# Fitting a nanobody to an acidic, aromatic site on a BrnT family toxin

A surface that mixes carboxylates with aromatic rings poses two chemical problems. Its charged groups are costly to take out of water without polar partners, while its rings offer nonpolar faces that must be matched in shape. The target here, a BrnT family toxin from Desulfovibrionaceae, presents such a site, most of it on helices.

Target sequence: MRFAWDEDKNTSNFYKHGLWLEDAWAVFQGPMTIRVDDRRDYGETRYVALGCLENTIVFLAYALRDGAVRVISMRRANKAERKIYEAEAQV

Starting nanobody (VHH): QVQLQESGGGLVQPGGSLRLSCAASGSTISTYPLGWYRQAPGKQRELVAAIISEGDTDYADSVKGRFTISRDNAKNTVYLQMNSLKPEDTAVYYCTALNRARRLLYWGQGTQVTVSS

Co-folded model of the target and the binder:
């Protein structure tokens, strides 16, 4: 599985959220709850997911492009999102 | 290694303006993402403004429209213009440069800004 991101967005994501988009590959190694993001017409299919990065539950936005996961943004999940993840990602 | 030194802090009345300067040495700032953070007493350090790349800047919601980050590559200096200052802007302000490859922020020593009647 290949991962790509915009480097300026990677830097902006770090300043805004304290997280690096380049680390998103690690989130895909564990349980995720994934939904199509249909809040807008982005001109492509976009996904939102809840997952885990180093014991922190995160909200991840991405697209599938040219056989790769294009990472758009990543932030810590809020309280409601954490509850959803904990309920839905139980094995 | 980059060394950063802030100046321009001080006491100002609400509604006033200050311009912070940050002189860099040891390397040119033109290749680094640059930022300003602040820390109020009893609070965690927070991002105020960042230059991500040429023409790409980010601001905290609390300062949008009032603060402007800029740089002068010839003087190896980054600035924070702070207008319409409020008491809640009172903090120590820190200049930063981001070494993206090492995931390392270089920090200045900080400069105190106090907004009080």
């Amino acid at each position: 599985m290949r991962f790509a991101w915009d480097e300026d967005k990677n830097t902006s994501n770090f300043y805004k959220h304290g997280l690096w988009l380049e680390d998103a590959w690690a989130v895909f190694q564990g349980p995720m709850t994934i939904r199509v993001d249909d809040r807008r017409d982005y001109g492509e299919t976009r996904y939102v997911a809840l997952g885990c990065l180093e014991n922190t539950i995160v909200f991840l936005a991405y697209a599938l492009r040219d056989g790769a996961v294009r990472v758009i943004s990543m932030r810590r999940a809020n309280k409601a999102e954490r509850k959803i993840y904990e309920a839905e990602a139980q094995v | 290694q980059v060394q950063l030194q802030e100046s321009g802090g001080g006491l100002v009345q609400p509604g006033g303006s200050l311009r912070l300067s940050c002189a860099a040495s040891g390397s040119t700032i033109s290749t680094y993402p640059l930022g300003w953070y602040r820390q109020a007493p009893g609070k965690q350090r927070e991002l105020v403004a960042a230059i991500i790349s040429e023409g790409d800047t980010d601001y905290a919601d609390s300062v949008k429209g009032r603060f402007t980050i800029s740089r002068d590559n010839a003087k190896n200096t980054v600035y924070l213009q702070m207008n319409s200052l409020k008491p809640e802007d009172t903090a120590v302000y820190y200049c930063t440069a981001l070494n993206r490859a090492r995931r390392l922020l270089y920090w200045g020593q900080g400069t105190q800004v106090t907004v009080s009647s």

Every structure and outcome below was computed, and none was measured. Residues are numbered sequentially along each chain, not by an antibody convention. Each trial mutated the incumbent, meaning the best design so far, and was compared with it.

## Trial 1: S53T, D56N, L98I and R103N

In the binder's CDR2, Ser53 hydrogen-bonded to target Asp8, and Asp56 lay near that same acid. In CDR3, Leu98 packed against target Phe14, Tyr15 and Trp20, while Arg103 formed salt bridges with target Glu22 and Asp23.

The variant ranked far lower and was discarded. It could not be placed reliably on the target, and this trial alone could not assign blame to any one mutation.

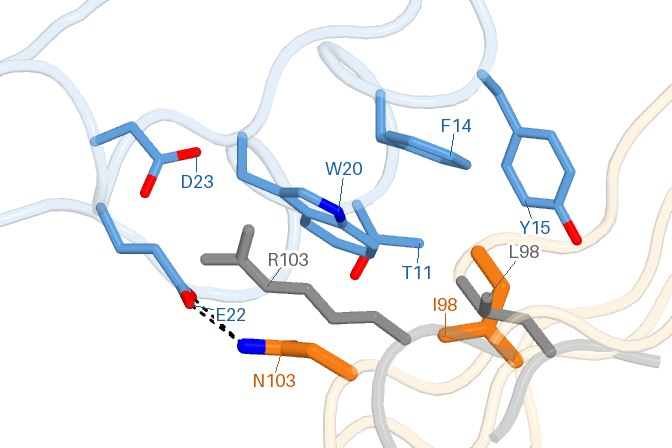
L98I and R103N are shown with target Tyr15, Trp20, Glu22 and Asp23, with old side chains gray, new ones orange and target residues blue. Only one of the repeated predictions is pictured each time, with dashes for its possible hydrogen bonds; a bond that most other predictions lack is treated as absent in the text.

## Trial 2: L105A

Leu105 in CDR3 rested against target Phe14. With alanine there, predicted affinity decreased, so leucine stayed. The binding geometry became uncertain, plausibly because a methyl group is too short to cover the ring.

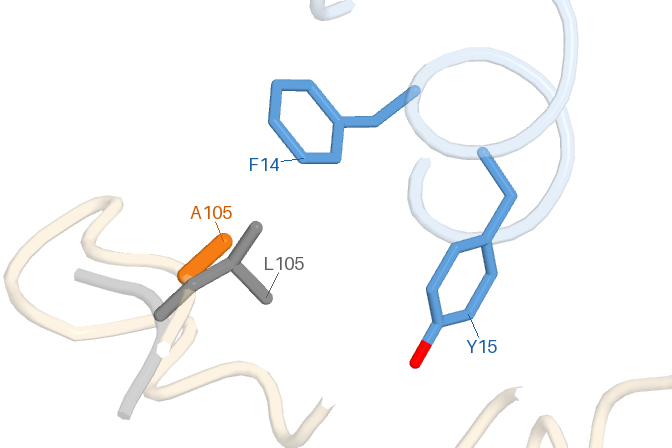
L105A is shown beside target Phe14 and Tyr15.

## Trial 3: R100L

Arg100 in CDR3 paired with target Glu7 and Glu22 and lay against Trp20. The leucine variant ranked about level with the incumbent, which was retained.

Leu100 packed against target Thr11 and Trp20, while binder Thr96 gained a hydrogen bond to target Tyr15 and binder Leu105 met its ring. These gains may have offset the lost salt bridges.

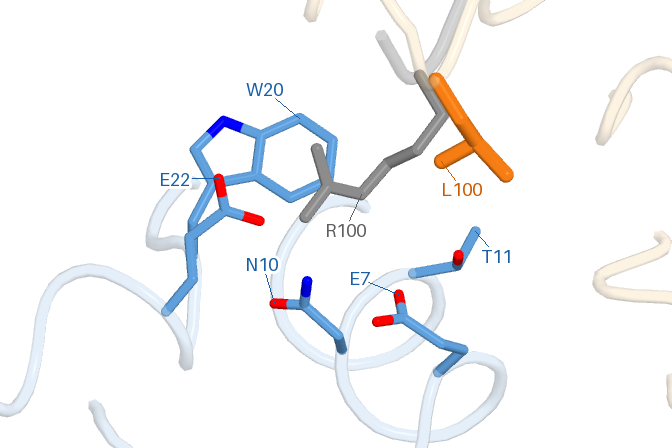
R100L appears with target Glu7, Thr11, Trp20 and Glu22.

## Trial 4: T31N, P33A, D58Y and L98M

In CDR1, Thr31 had no lasting target contact, whereas Pro33 touched target Thr11 and Tyr15 and hydrogen-bonded to the latter through its backbone. Asp58 in CDR2 hydrogen-bonded to target Ser12, and binder Leu98 sat against the aromatic cluster.

The combination was inferior by the score and was dropped. No dependable complex emerged; disturbed packing around Tyr15 is one possible cause.

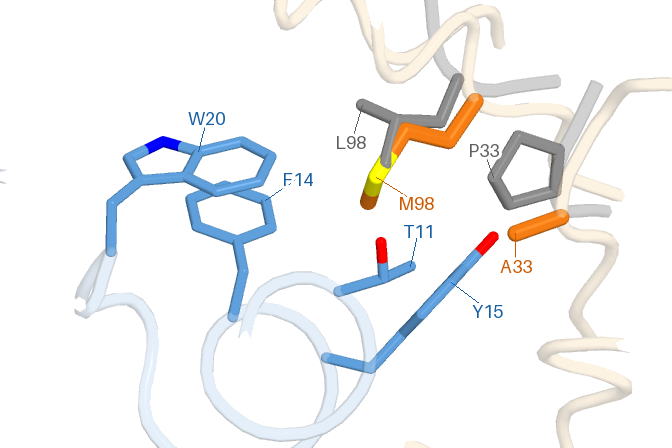
L98M and P33A are shown with target Thr11, Phe14, Tyr15 and Trp20.

## Trial 5: L98Y

Binder Leu98, in contact with target Phe14, Tyr15 and Trp20, was now mutated alone. Predicted affinity decreased sharply, and leucine was kept. With no trustworthy bound structure, the reason is an inference: a rigid phenol ring may be too large for the space among these aromatics.

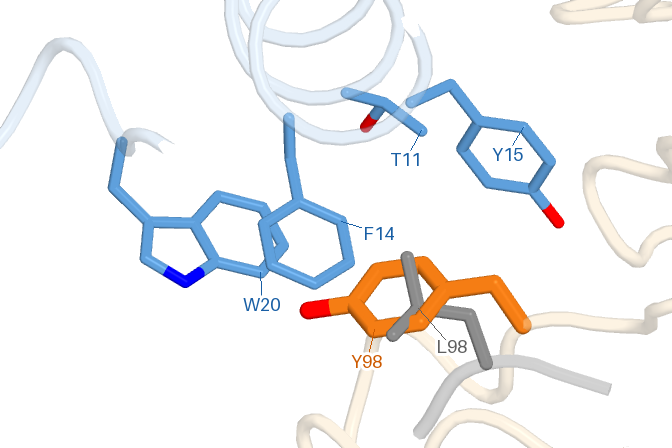
L98Y is drawn among target Phe14, Tyr15 and Trp20.

## Trial 6: L34F

Leu34 in CDR1 only grazed target Tyr15. The ranking was essentially unchanged, and the incumbent stood.

Phe34 was just as marginal a contact, although binder Asp58 gained packing against target Lys16. Position 34 probably faces into the nanobody fold, where added bulk offers the target little.

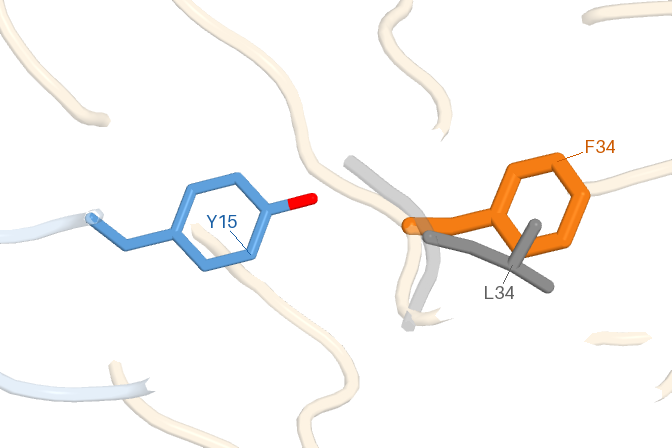
L34F is shown with target Tyr15.

## Trial 7: R100F

This mutation put a ring in place of binder Arg100, the partner of target Glu7, Glu22 and Trp20. The variant ranked lower and was set aside, its binding mode unresolved. Since leucine had been tolerated, lost charge alone is an unlikely explanation; the broad ring may have fitted less well.

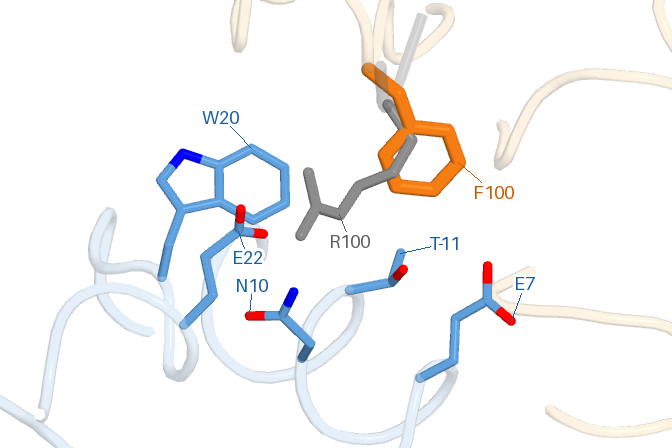
R100F appears near target Glu7, Trp20 and Glu22.

## Trial 8: R100K

Binder Arg100, bridging target Glu7 and Glu22 beside Trp20, was exchanged for lysine. Predicted affinity increased, and R100K entered the incumbent.

Lys100 kept the salt bridge to Glu7, packed against that residue and hydrogen-bonded to target Thr11, giving up the Glu22 pairing. Its compact ammonium group may suit this polar spot better than a broad guanidinium, while supplying bonds that leucine and phenylalanine cannot.

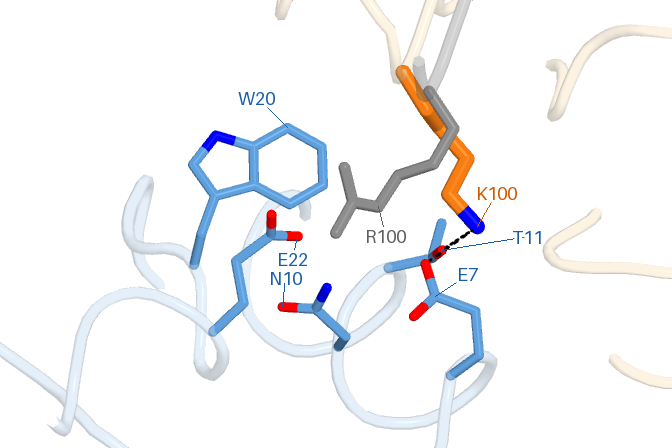
R100K is shown with target Glu7, Thr11, Trp20 and Glu22.

## Trial 9: R103N

Arg103 in CDR3 lay along target Trp20 and Glu22 and formed salt bridges with Glu22 and Asp23. The asparagine variant was far inferior by the score and was rejected.

No reliable placement was found. Short, neutral asparagine presumably replaced neither the reach nor the charge, which may also have contributed to the result of trial 1.

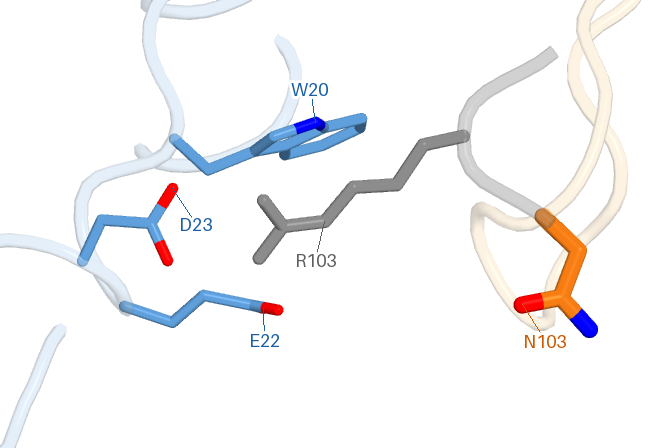
R103N is drawn beside target Trp20, Glu22 and Asp23.

## Trial 10: D56K

Asp56 in CDR2 held its negative charge close to target Asp8. With lysine there, the design ranked higher, and D56K joined R100K in the incumbent.

Lys56 packed against Asp8, though no salt bridge was modelled. Relief of repulsion between carboxylates is the likely benefit, perhaps helped by general attraction to the acidic surface.

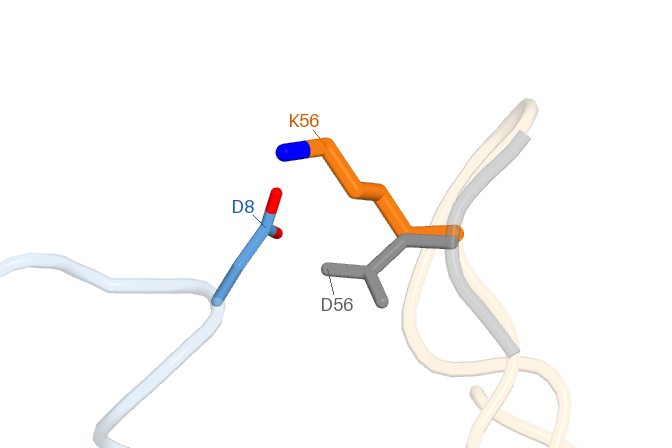
D56K is shown next to target Asp8.

## Trial 11: L34S, A50L, I52L and R103V

In CDR2, Ala50 touched target Tyr15, and Ile52 spanned target Asp8, Thr11, Ser12 and Tyr15. Binder Leu34 brushed the same tyrosine, while binder Arg103 engaged target Trp20, Glu22 and Asp23.

A large decrease in predicted affinity left the incumbent in place. The complex was poorly defined. Losing Arg103 might have sufficed, given trial 9, but the effects could not be separated.

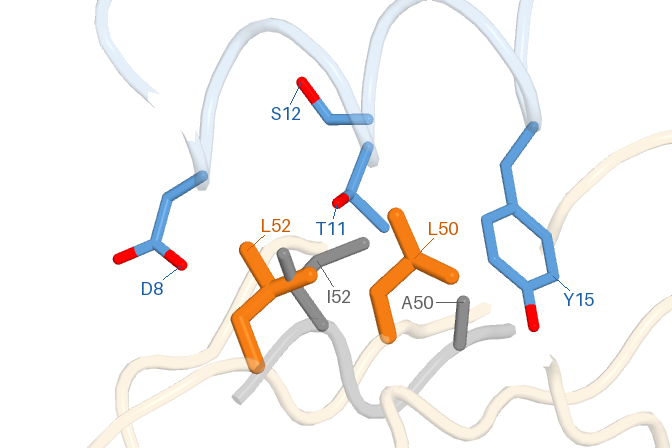
I52L and A50L appear with target Asp8, Thr11, Ser12 and Tyr15.

## Trial 12: R103Y

Tyrosine replaced binder Arg103, which covered target Trp20 and paired with Glu22 and Asp23. This design ranked far lower, so arginine remained.

Tyr103 still packed against Trp20 and Glu22 and hydrogen-bonded to Glu22, but the salt bridges were gone. Target Tyr15 gained contacts with binder Tyr37, Thr96 and Leu105 but lost Ile52, and target Trp20 lost packing from binder Lys100. Packing and a neutral hydrogen bond apparently could not substitute for positive charge here.

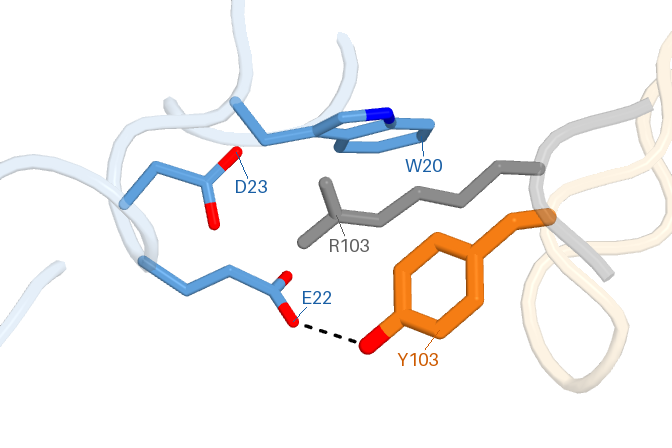
R103Y is shown with target Trp20, Glu22 and Asp23.

## Trial 13: A50V, S53R, D58P and L98N

Binder Ala50 and Leu98 both met target Tyr15, while binder Ser53 and Asp58 hydrogen-bonded to target Asp8 and Ser12, respectively. By the score, the variant was far inferior, and it went no further.

No convincing bound arrangement was obtained. A polar amide among the aromatics or a proline straining CDR2 could have been responsible, but neither was tested alone.

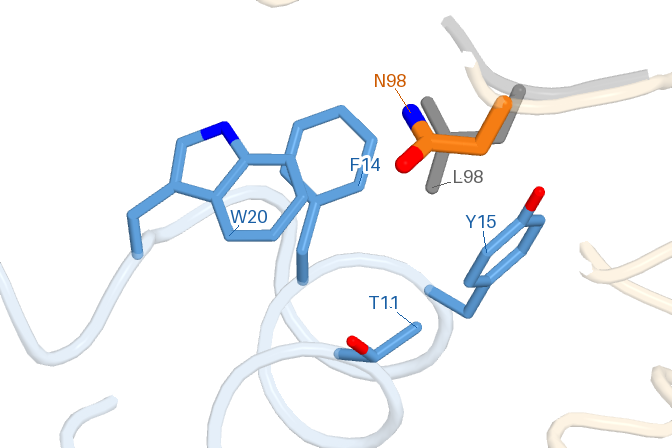
L98N is drawn with target Phe14, Tyr15 and Trp20.

## Trial 14: I52P

Binder Ile52 lay along the target helix from Asp8 to Tyr15. Predicted affinity decreased steeply, and isoleucine was retained. The new contacts could not be established, but proline probably removed packing surface and, lacking a backbone NH, may have distorted CDR2.

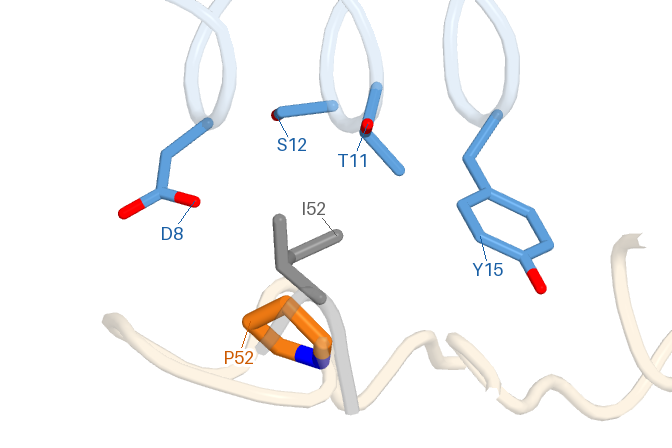
I52P appears beside target Asp8, Thr11, Ser12 and Tyr15.

## Trial 15: R102L

Arg102 in CDR3 made no persistent contact with the target. Predicted affinity hardly moved, and the incumbent stayed. Leu102 found no steady partner either, suggesting that positive charge counts mainly where it can reach a target acid.

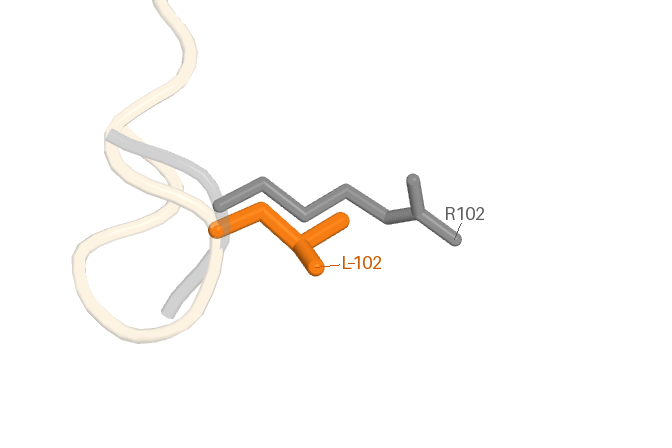
R102L is shown with no target residue near enough to draw.

## Trial 16: T28S, G55T, R102L and L104K

Thr28 in CDR1, Gly55 in CDR2, and Arg102 and Leu104 in CDR3 all lacked stable target contacts. The variant was superior by the score, and all four mutations were adopted.

Of the new residues, only Thr55 reached the target, skimming Asp8. Elsewhere, framework Tyr37 gained a hydrogen bond to the backbone of target Tyr15, and binder Leu105 packed against that residue. The loops may have settled differently, but the contacts do not clearly explain the gain, and no single mutation can be credited.

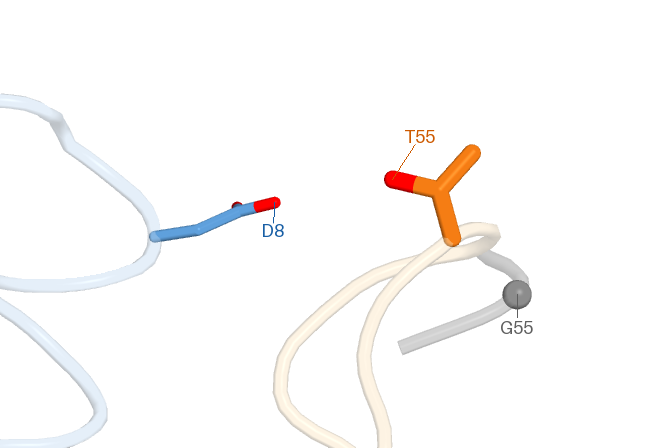
G55T is shown near target Asp8.

## The final design and what the target wants

The best design carried T28S, G55T, D56K, R100K, R102L and L104K. It ranked far higher than the starting nanobody, and its interface was predicted with confidence.

Final sequence: QVQLQESGGGLVQPGGSLRLSCAASGSSISTYPLGWYRQAPGKQRELVAAIISETKTDYADSVKGRFTISRDNAKNTVYLQMNSLKPEDTAVYYCTALNKALRKLYWGQGTQVTVSS

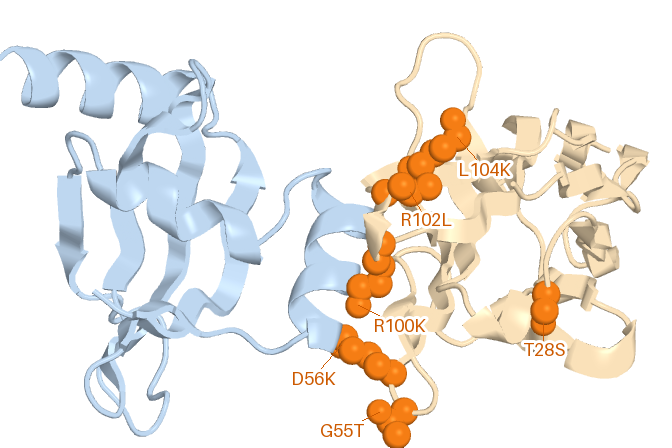
The whole final complex shows the target in pale blue, the binder in pale orange and the side chains that differ from the start as orange spheres.

The predictions favor close packing around the target's aromatics. Binder Pro33, Tyr37, Leu47, Ala50 and Ile52 surrounded target Tyr15, Thr96 hydrogen-bonded to it, and Leu98 and Leu105 extended the cover to target Phe14. Medium-sized aliphatic side chains appear to suit positions 52, 98 and 105.

Around this core, they favor well-placed cations: binder Arg103 for target Glu22 and Asp23, Lys100 for target Glu7, and Lys56 beside target Asp8. The binder's small polar Ser53 and Asp58 supplied hydrogen bonds, though neither was varied alone.

They disfavor an acid at binder position 56, a neutral residue at 103, aromatic bulk at 98 or 100, proline at 52 and truncation at 105.